# Fitting a nanobody to a mixed polar and nonpolar surface on FilI

How can a binder cover nonpolar side chains while satisfying the charges and backbone groups beside them? This site on FilI, a histidine kinase from Methanothrix harundinacea, presents all of these across strands, loops and helices. The structures and binding outcomes here are predictions, with no experimental measurements behind them.

Target sequence: RDRLLSASAAASYSLLVNYDIDQIIIDVLQLLGEAVEADRAYIFENQTVDGEVLMSQRYEWTKGEVEPQINNPVLQSLPYHPDSSTFYEIISRGRPYVGLVKDLPESERAYLAPQGIVSILIVPIFVEDRLWGFIGFDDCHRERFWSNGEISVLQVAAGSIGGAFIR

Starting nanobody: DVQLVESGGGLVQPGGSLRLSCAASGFTFSRYHMGWFRQAPGKEREFIGVISNSGGSTYYEVSEKGRFTISRDNSKNTLYLQMNSLRPEDTAVYYCAASKYWTEYWEYDYWGQGTLVTVSS

A model of the two together, with the target as the first chain:
Amino acid sequence: RDRLLSASAAASYSLLVNYDIDQIIIDVLQLLGEAVEADRAYIFENQTVDGEVLMSQRYEWTKGEVEPQINNPVLQSLPYHPDSSTFYEIISRGRPYVGLVKDLPESERAYLAPQGIVSILIVPIFVEDRLWGFIGFDDCHRERFWSNGEISVLQVAAGSIGGAFIR
Amino acid sequence: DVQLVESGGGLVQPGGSLRLSCAASGFTFSRYHMGWFRQAPGKEREFIGVISNSGGSTYYEVSEKGRFTISRDNSKNTLYLQMNSLRPEDTAVYYCAASKYWTEYWEYDYWGQGTLVTVSS
């Protein structure tokens, strides 16, 4: 936990003092992903097209041999499907989306299981009170438990990321 | 309706052991992750640990690692807490709780009424 607190502080500071956001975000994902011992860390950005909110993966860090998803076209302009999935409702209210993939509704499992994800944590990113997107962390090997302390620190980091996107 | 009923509490000497049980009814036990909590007089409730819905995974608060063991029997709808090497500071009311999510972040959906454990010095 001390490792995660230190990584979050370093990431937040980098986001405040640097203006090259694309490079800094990649470095932040590595810092946070290594600190939580995740297999992937990533950021999705939302866009609204004809009243529908779509999500697209913009940044990714992977640990070692883990299959990257950054070039997966399925993860671009992907609808949330709010009529068959609770994901959007949960994160749009500021709530982390977290758990074991095997416990999630089929609508979410259909996207997550083919990526090899066993345990997932998603923390929403808000910009000016709008759900801009989210940061996510995958464990592809273990039924990883995500504690209150870990989630709380990552919520602060997500806020710092949102702040950087304002600029 | 939903019930979680803890039992097995009582008076025990320091260094002793107790096994708590939590009997569940009114919901599909095997779909829920189960946790143990405790609350000493005048203190906030504290997390002990959690076992996954299948029983295949456990997570313990670091301070309790090695002394306490959580297990479950889905055929009997029962959750267990084995407590060894008990100390006077383990004196508390012990609660079981059920959650649909494998995390500490969410408040648990259902809670038991608690069972008192007293470790006399």

Numbering is sequential along each chain, not by an antibody scheme. Every swap is made in the nanobody and judged against the current lead, initially the starting design.

## Trial 1

Q: What does Ser52→Lys in CDR2 do to the strength of the complex?

A: It is predicted to weaken it. Serine only grazes target Glu143, whereas lysine forms a salt bridge with it. However, binder Ser57 and Trp102 lose their hydrogen bonds to that glutamate, which may outweigh the gain.

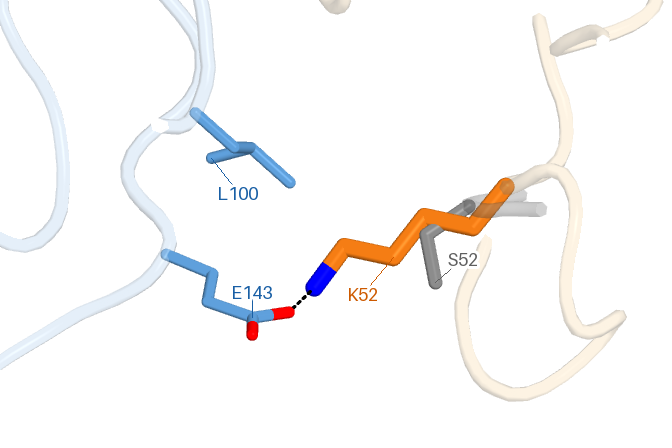
Ser52→Lys beside target Leu100 and Glu143, with the old side chain gray, the new one orange and target residues blue. The close-ups each come from a single predicted structure, whose polar contacts are dashed; the text counts only contacts that most of the models share.

## Trial 2

Q: Does Glu104→Thr in CDR3 weaken or strengthen the association?

A: Neither, by prediction, so the lead stays. Glutamate packs against target Phe145 and Asn148; threonine only hydrogen-bonds to Asn148. Binder Thr103 also loses its bond to target Trp146, but new contacts from binder His33, Ser52 and Asn53 may compensate.

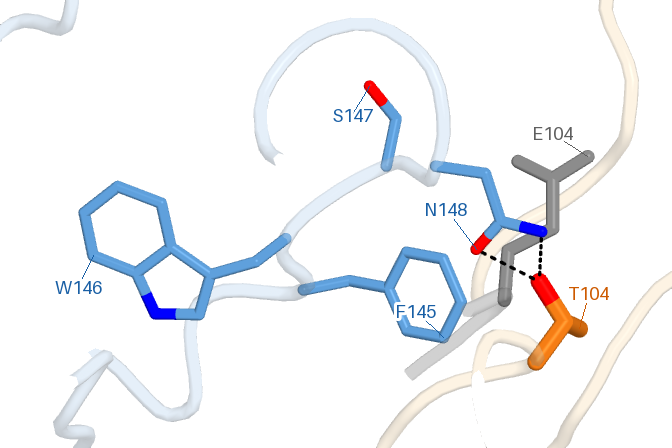
Glu104→Thr beside target Phe145, Trp146, Ser147 and Asn148.

## Trial 3

Q: Could you tell me whether Glu104→Asp improves affinity?

A: Yes, predicted affinity improves greatly, and this becomes the current lead. Aspartate still touches target Phe145 and hydrogen-bonds to the Asn148 backbone, while its other packing shifts from Asn148 to Ser147. The shorter side chain may seat the same charge more neatly against this loop.

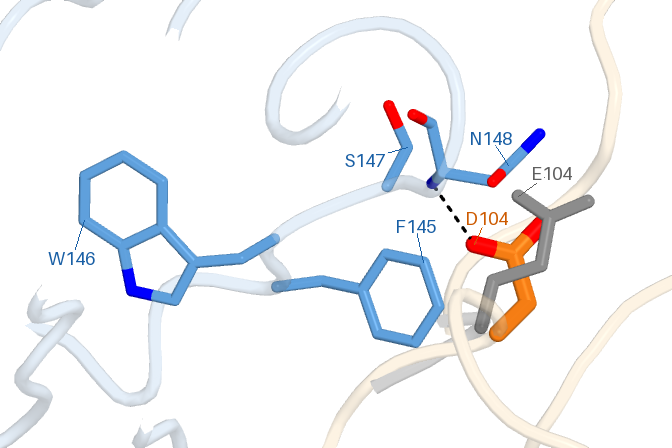
Glu104→Asp beside target Phe145, Trp146, Ser147 and Asn148.

## Trial 4

Q: What does His33→Asn in CDR1 do to the strength of the complex?

A: It weakens the modelled complex sharply. Histidine hydrogen-bonds to target Asp103. The shorter asparagine may fail to reach that partner, although the variant yields no reliable structure to check.

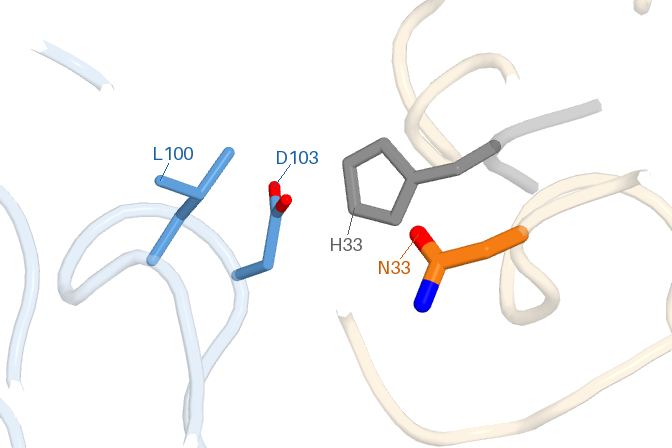
His33→Asn beside target Leu100 and Asp103.

## Trial 5

Q: Does Thr103→Trp in CDR3 weaken or strengthen the association?

A: It is predicted to weaken it severely. Threonine rests against target Val98 and hydrogen-bonds to the Trp146 backbone. With tryptophan, the binder's placement is uncertain; the bulky ring probably cannot fit where a small hydroxyl approaches the main chain.

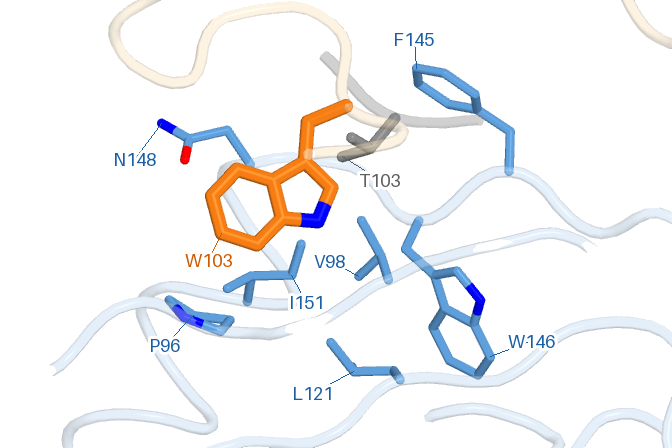
Thr103→Trp amid target residues including Val98, Phe145, Trp146 and Ile151.

## Trial 6

Q: Does Trp106→Tyr in CDR3 improve affinity for the target?

A: Yes, computed affinity improves, and the swap joins the current lead. Tryptophan lies against target Arg95, Pro96 and Val98. Tyrosine gives up Val98 but hydrogen-bonds to the Pro96 backbone. That bond may explain the gain, along with new ones from binder Ser52 to target Glu143 and binder Trp102 to the target's Arg144 backbone.

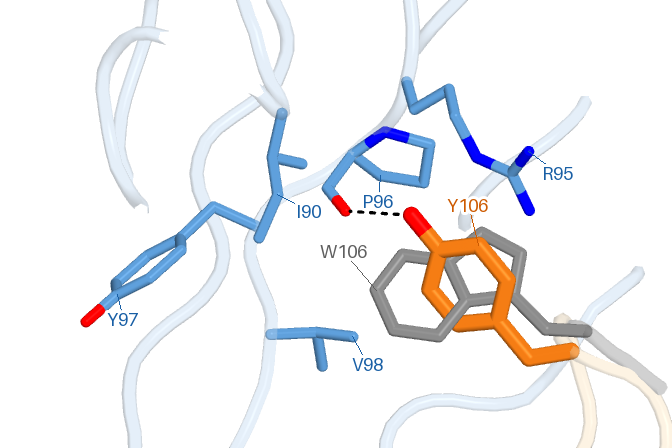
Trp106→Tyr beside target Ile90, Arg95, Pro96, Tyr97 and Val98.

## Trial 7

Q: What does Tyr105→Phe in CDR3 do to the strength of the complex?

A: It is expected to weaken it greatly. Tyrosine nestles among target Pro96, Asn148, Ile151 and Gln155, hydrogen-bonding to the last. Phenylalanine lacks only the hydroxyl, suggesting that this bond matters, though no dependable binding geometry emerges.

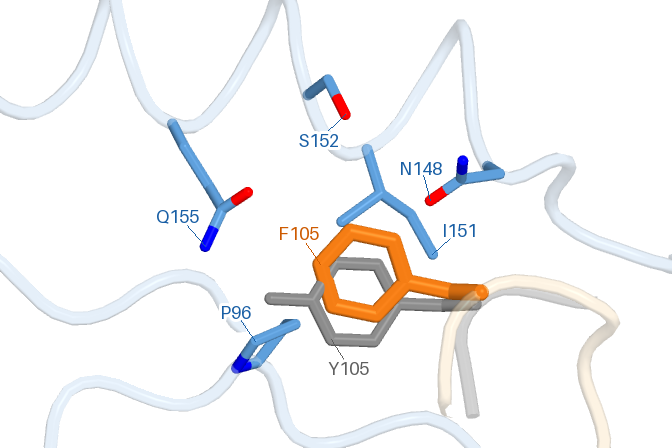
Tyr105→Phe beside target Pro96, Asn148, Ile151, Ser152 and Gln155.

## Trial 8

Q: Does Asn53→Trp in CDR2 weaken or strengthen the association?

A: It weakens the predicted association. Asparagine hydrogen-bonds to target Lys102 and Asp103. Tryptophan keeps the Asp103 bond but merely leans on Lys102, and binder Ser52 loses its bond to target Glu143. The lysine seems to prefer a polar partner.

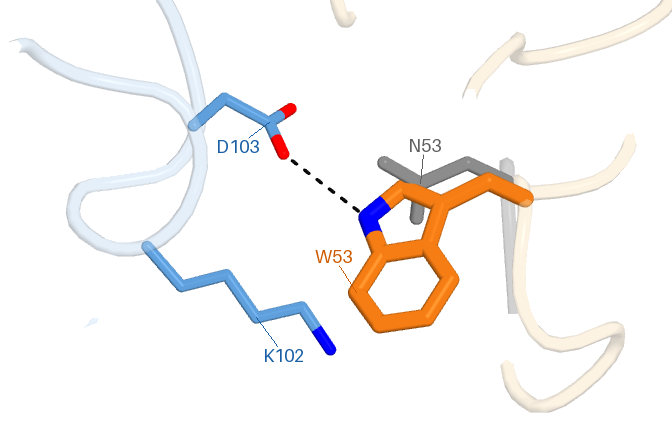
Asn53→Trp beside target Lys102 and Asp103.

## Trial 9

Q: Can you say whether Tyr106→Met improves affinity?

A: No, predicted affinity probably drops, so tyrosine stays. Methionine touches target Arg95 and Val98 but has no hydroxyl to bond with the Pro96 backbone. The binder Ser52 and Trp102 bonds that arrived with tyrosine also vanish, possibly adding to the cost.

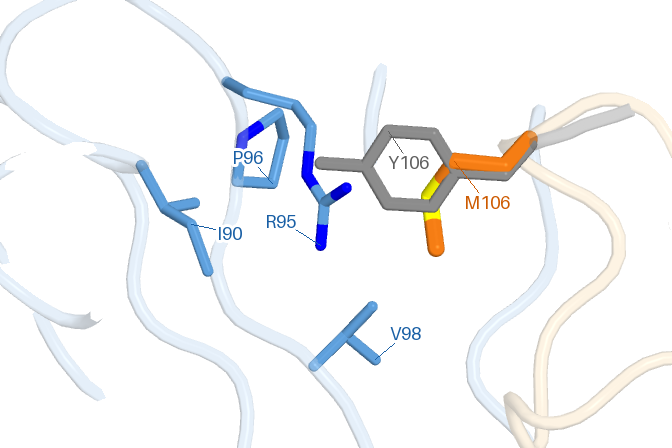
Tyr106→Met beside target Ile90, Arg95, Pro96 and Val98.

## Trial 10

Q: With Tyr106 now in the binder, what does Thr103→Trp do to the complex?

A: Predicted binding is again far weaker. The variant cannot be placed reliably, whereas threonine still meets target Val98 and the Trp146 backbone. A smaller residue at binder position 106 apparently makes no room for tryptophan here.

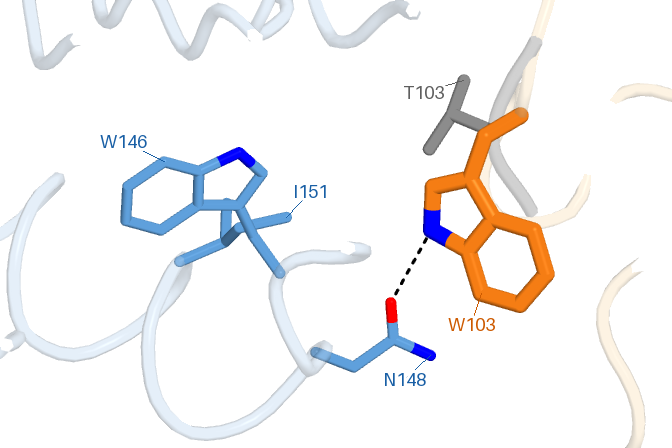
Thr103→Trp near target Trp146, Asn148 and Ile151, with the old binder laid onto the new pose.

## Trial 11

Q: Does Val50→Ala + Asn53→Asp in CDR2 weaken or strengthen the association?

A: It strengthens the predicted association, and both swaps enter the current lead. Alanine, like valine, touches target Phe145. Aspartate replaces asparagine's hydrogen bonds with a salt bridge to target Lys102, though it sits near the like-charged Asp103. Binder Tyr106 gains packing and a backbone hydrogen bond at target Val98, while binder Ser52, Trp102 and Tyr105 give up some contact. The salt bridge plausibly helps, but neither swap can be credited separately.

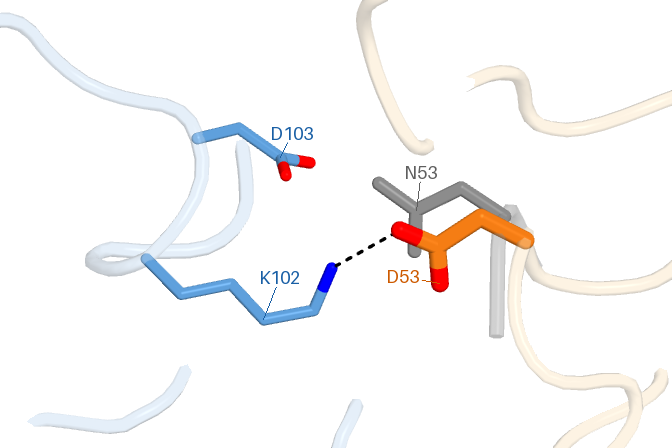
Asn53→Asp beside target Lys102 and Asp103.

## Trial 12

Q: Does Asp53→Asn + Trp102→Met, spanning CDR2 and CDR3, improve affinity?

A: No, computed affinity falls steeply. The swaps remove the charge that pairs with target Lys102 and the ring that covers target Leu100, Glu143 and Phe145. No trustworthy structure results, and this trial alone cannot apportion the loss.

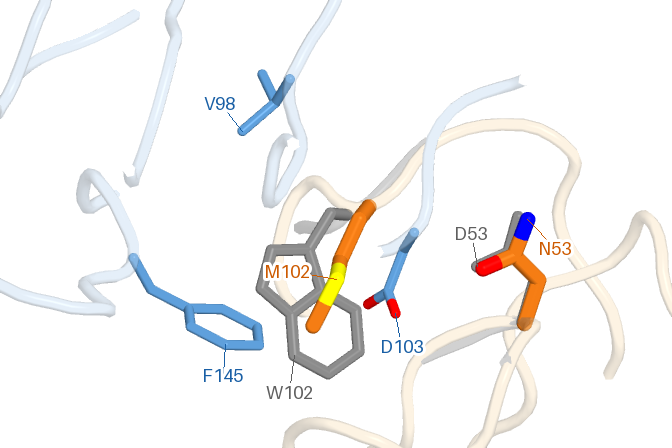
Asp53→Asn + Trp102→Met near target Val98, Asp103 and Phe145, with the old binder laid onto the new pose.

## Trial 13

Q: What does Trp102→Met alone do to the strength of the complex?

A: It greatly weakens predicted binding, even with binder Asp53 retained, and leaves the docking uncertain. Flexible methionine probably cannot replace tryptophan's broad packing surface, and it lacks a side-chain donor for a hydrogen bond to the target's Glu143 backbone.

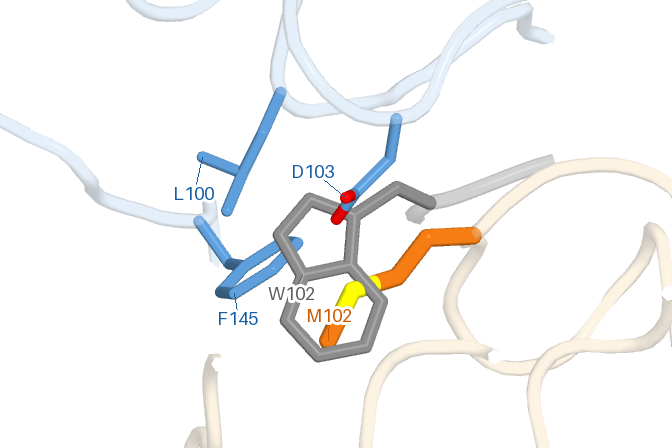
Trp102→Met near target Leu100, Asp103 and Phe145, with the old binder laid onto the new pose.

## Trial 14

Q: Does Ser57→Tyr in CDR2 weaken or strengthen the association?

A: Neither, as modelled, so serine stays. Tyrosine trades a hydrogen bond to target Glu143 for packing against Arg142 and Glu143. Binder Val62 gains contact with target Arg1, while binder Tyr106 leaves target Arg95. These changes appear to cancel.

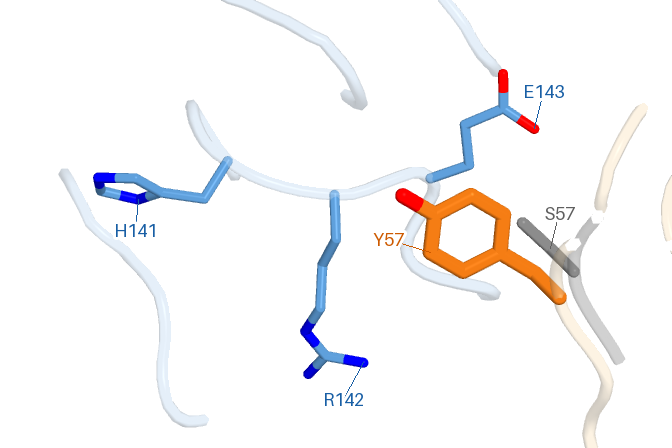
Ser57→Tyr beside target His141, Arg142 and Glu143.

## What this target wants

The best design carries Val50→Ala + Asn53→Asp + Glu104→Asp + Trp106→Tyr. It is predicted to bind far better than the start, with a confidently modelled interface.

Its sequence: DVQLVESGGGLVQPGGSLRLSCAASGFTFSRYHMGWFRQAPGKEREFIGAISDSGGSTYYEVSEKGRFTISRDNSKNTLYLQMNSLRPEDTAVYYCAASKYWTDYYEYDYWGQGTLVTVSS

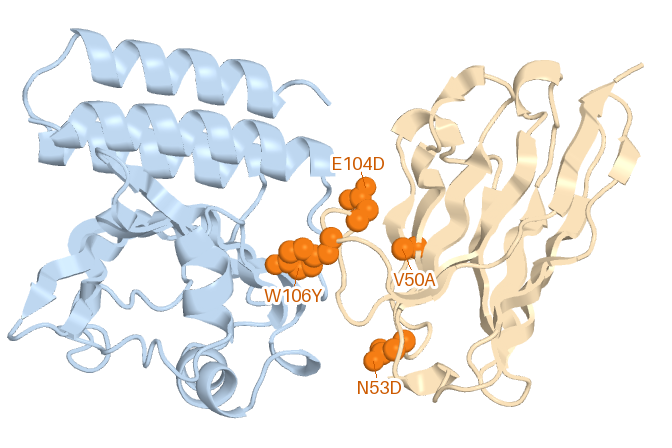
The whole final complex, with the target pale blue, the binder pale orange and side chains that differ from the start as orange spheres.

The predictions favor an interface carried by CDR3 residues that combine packing with hydrogen bonding, often to the target's backbone. That means a broad tryptophan at 102, a small threonine at 103, a short aspartate at 104, and hydroxyl-bearing tyrosines at 105 and 106.

Around that core, they favor binder His33 facing target Asp103, and binder Asp53 facing target Lys102, tested together with binder Ala50. Binder Phe47, Ala50 and Tyr59 surround target Phe145, while binder position 57 accepts serine or tyrosine.

They argue against tryptophan at binder positions 53 and 103, asparagine at 33, phenylalanine at 105, and methionine at 102 and probably 106. Lysine at 52 is also disfavored: a new salt bridge may not repay the hydrogen bonds it displaces.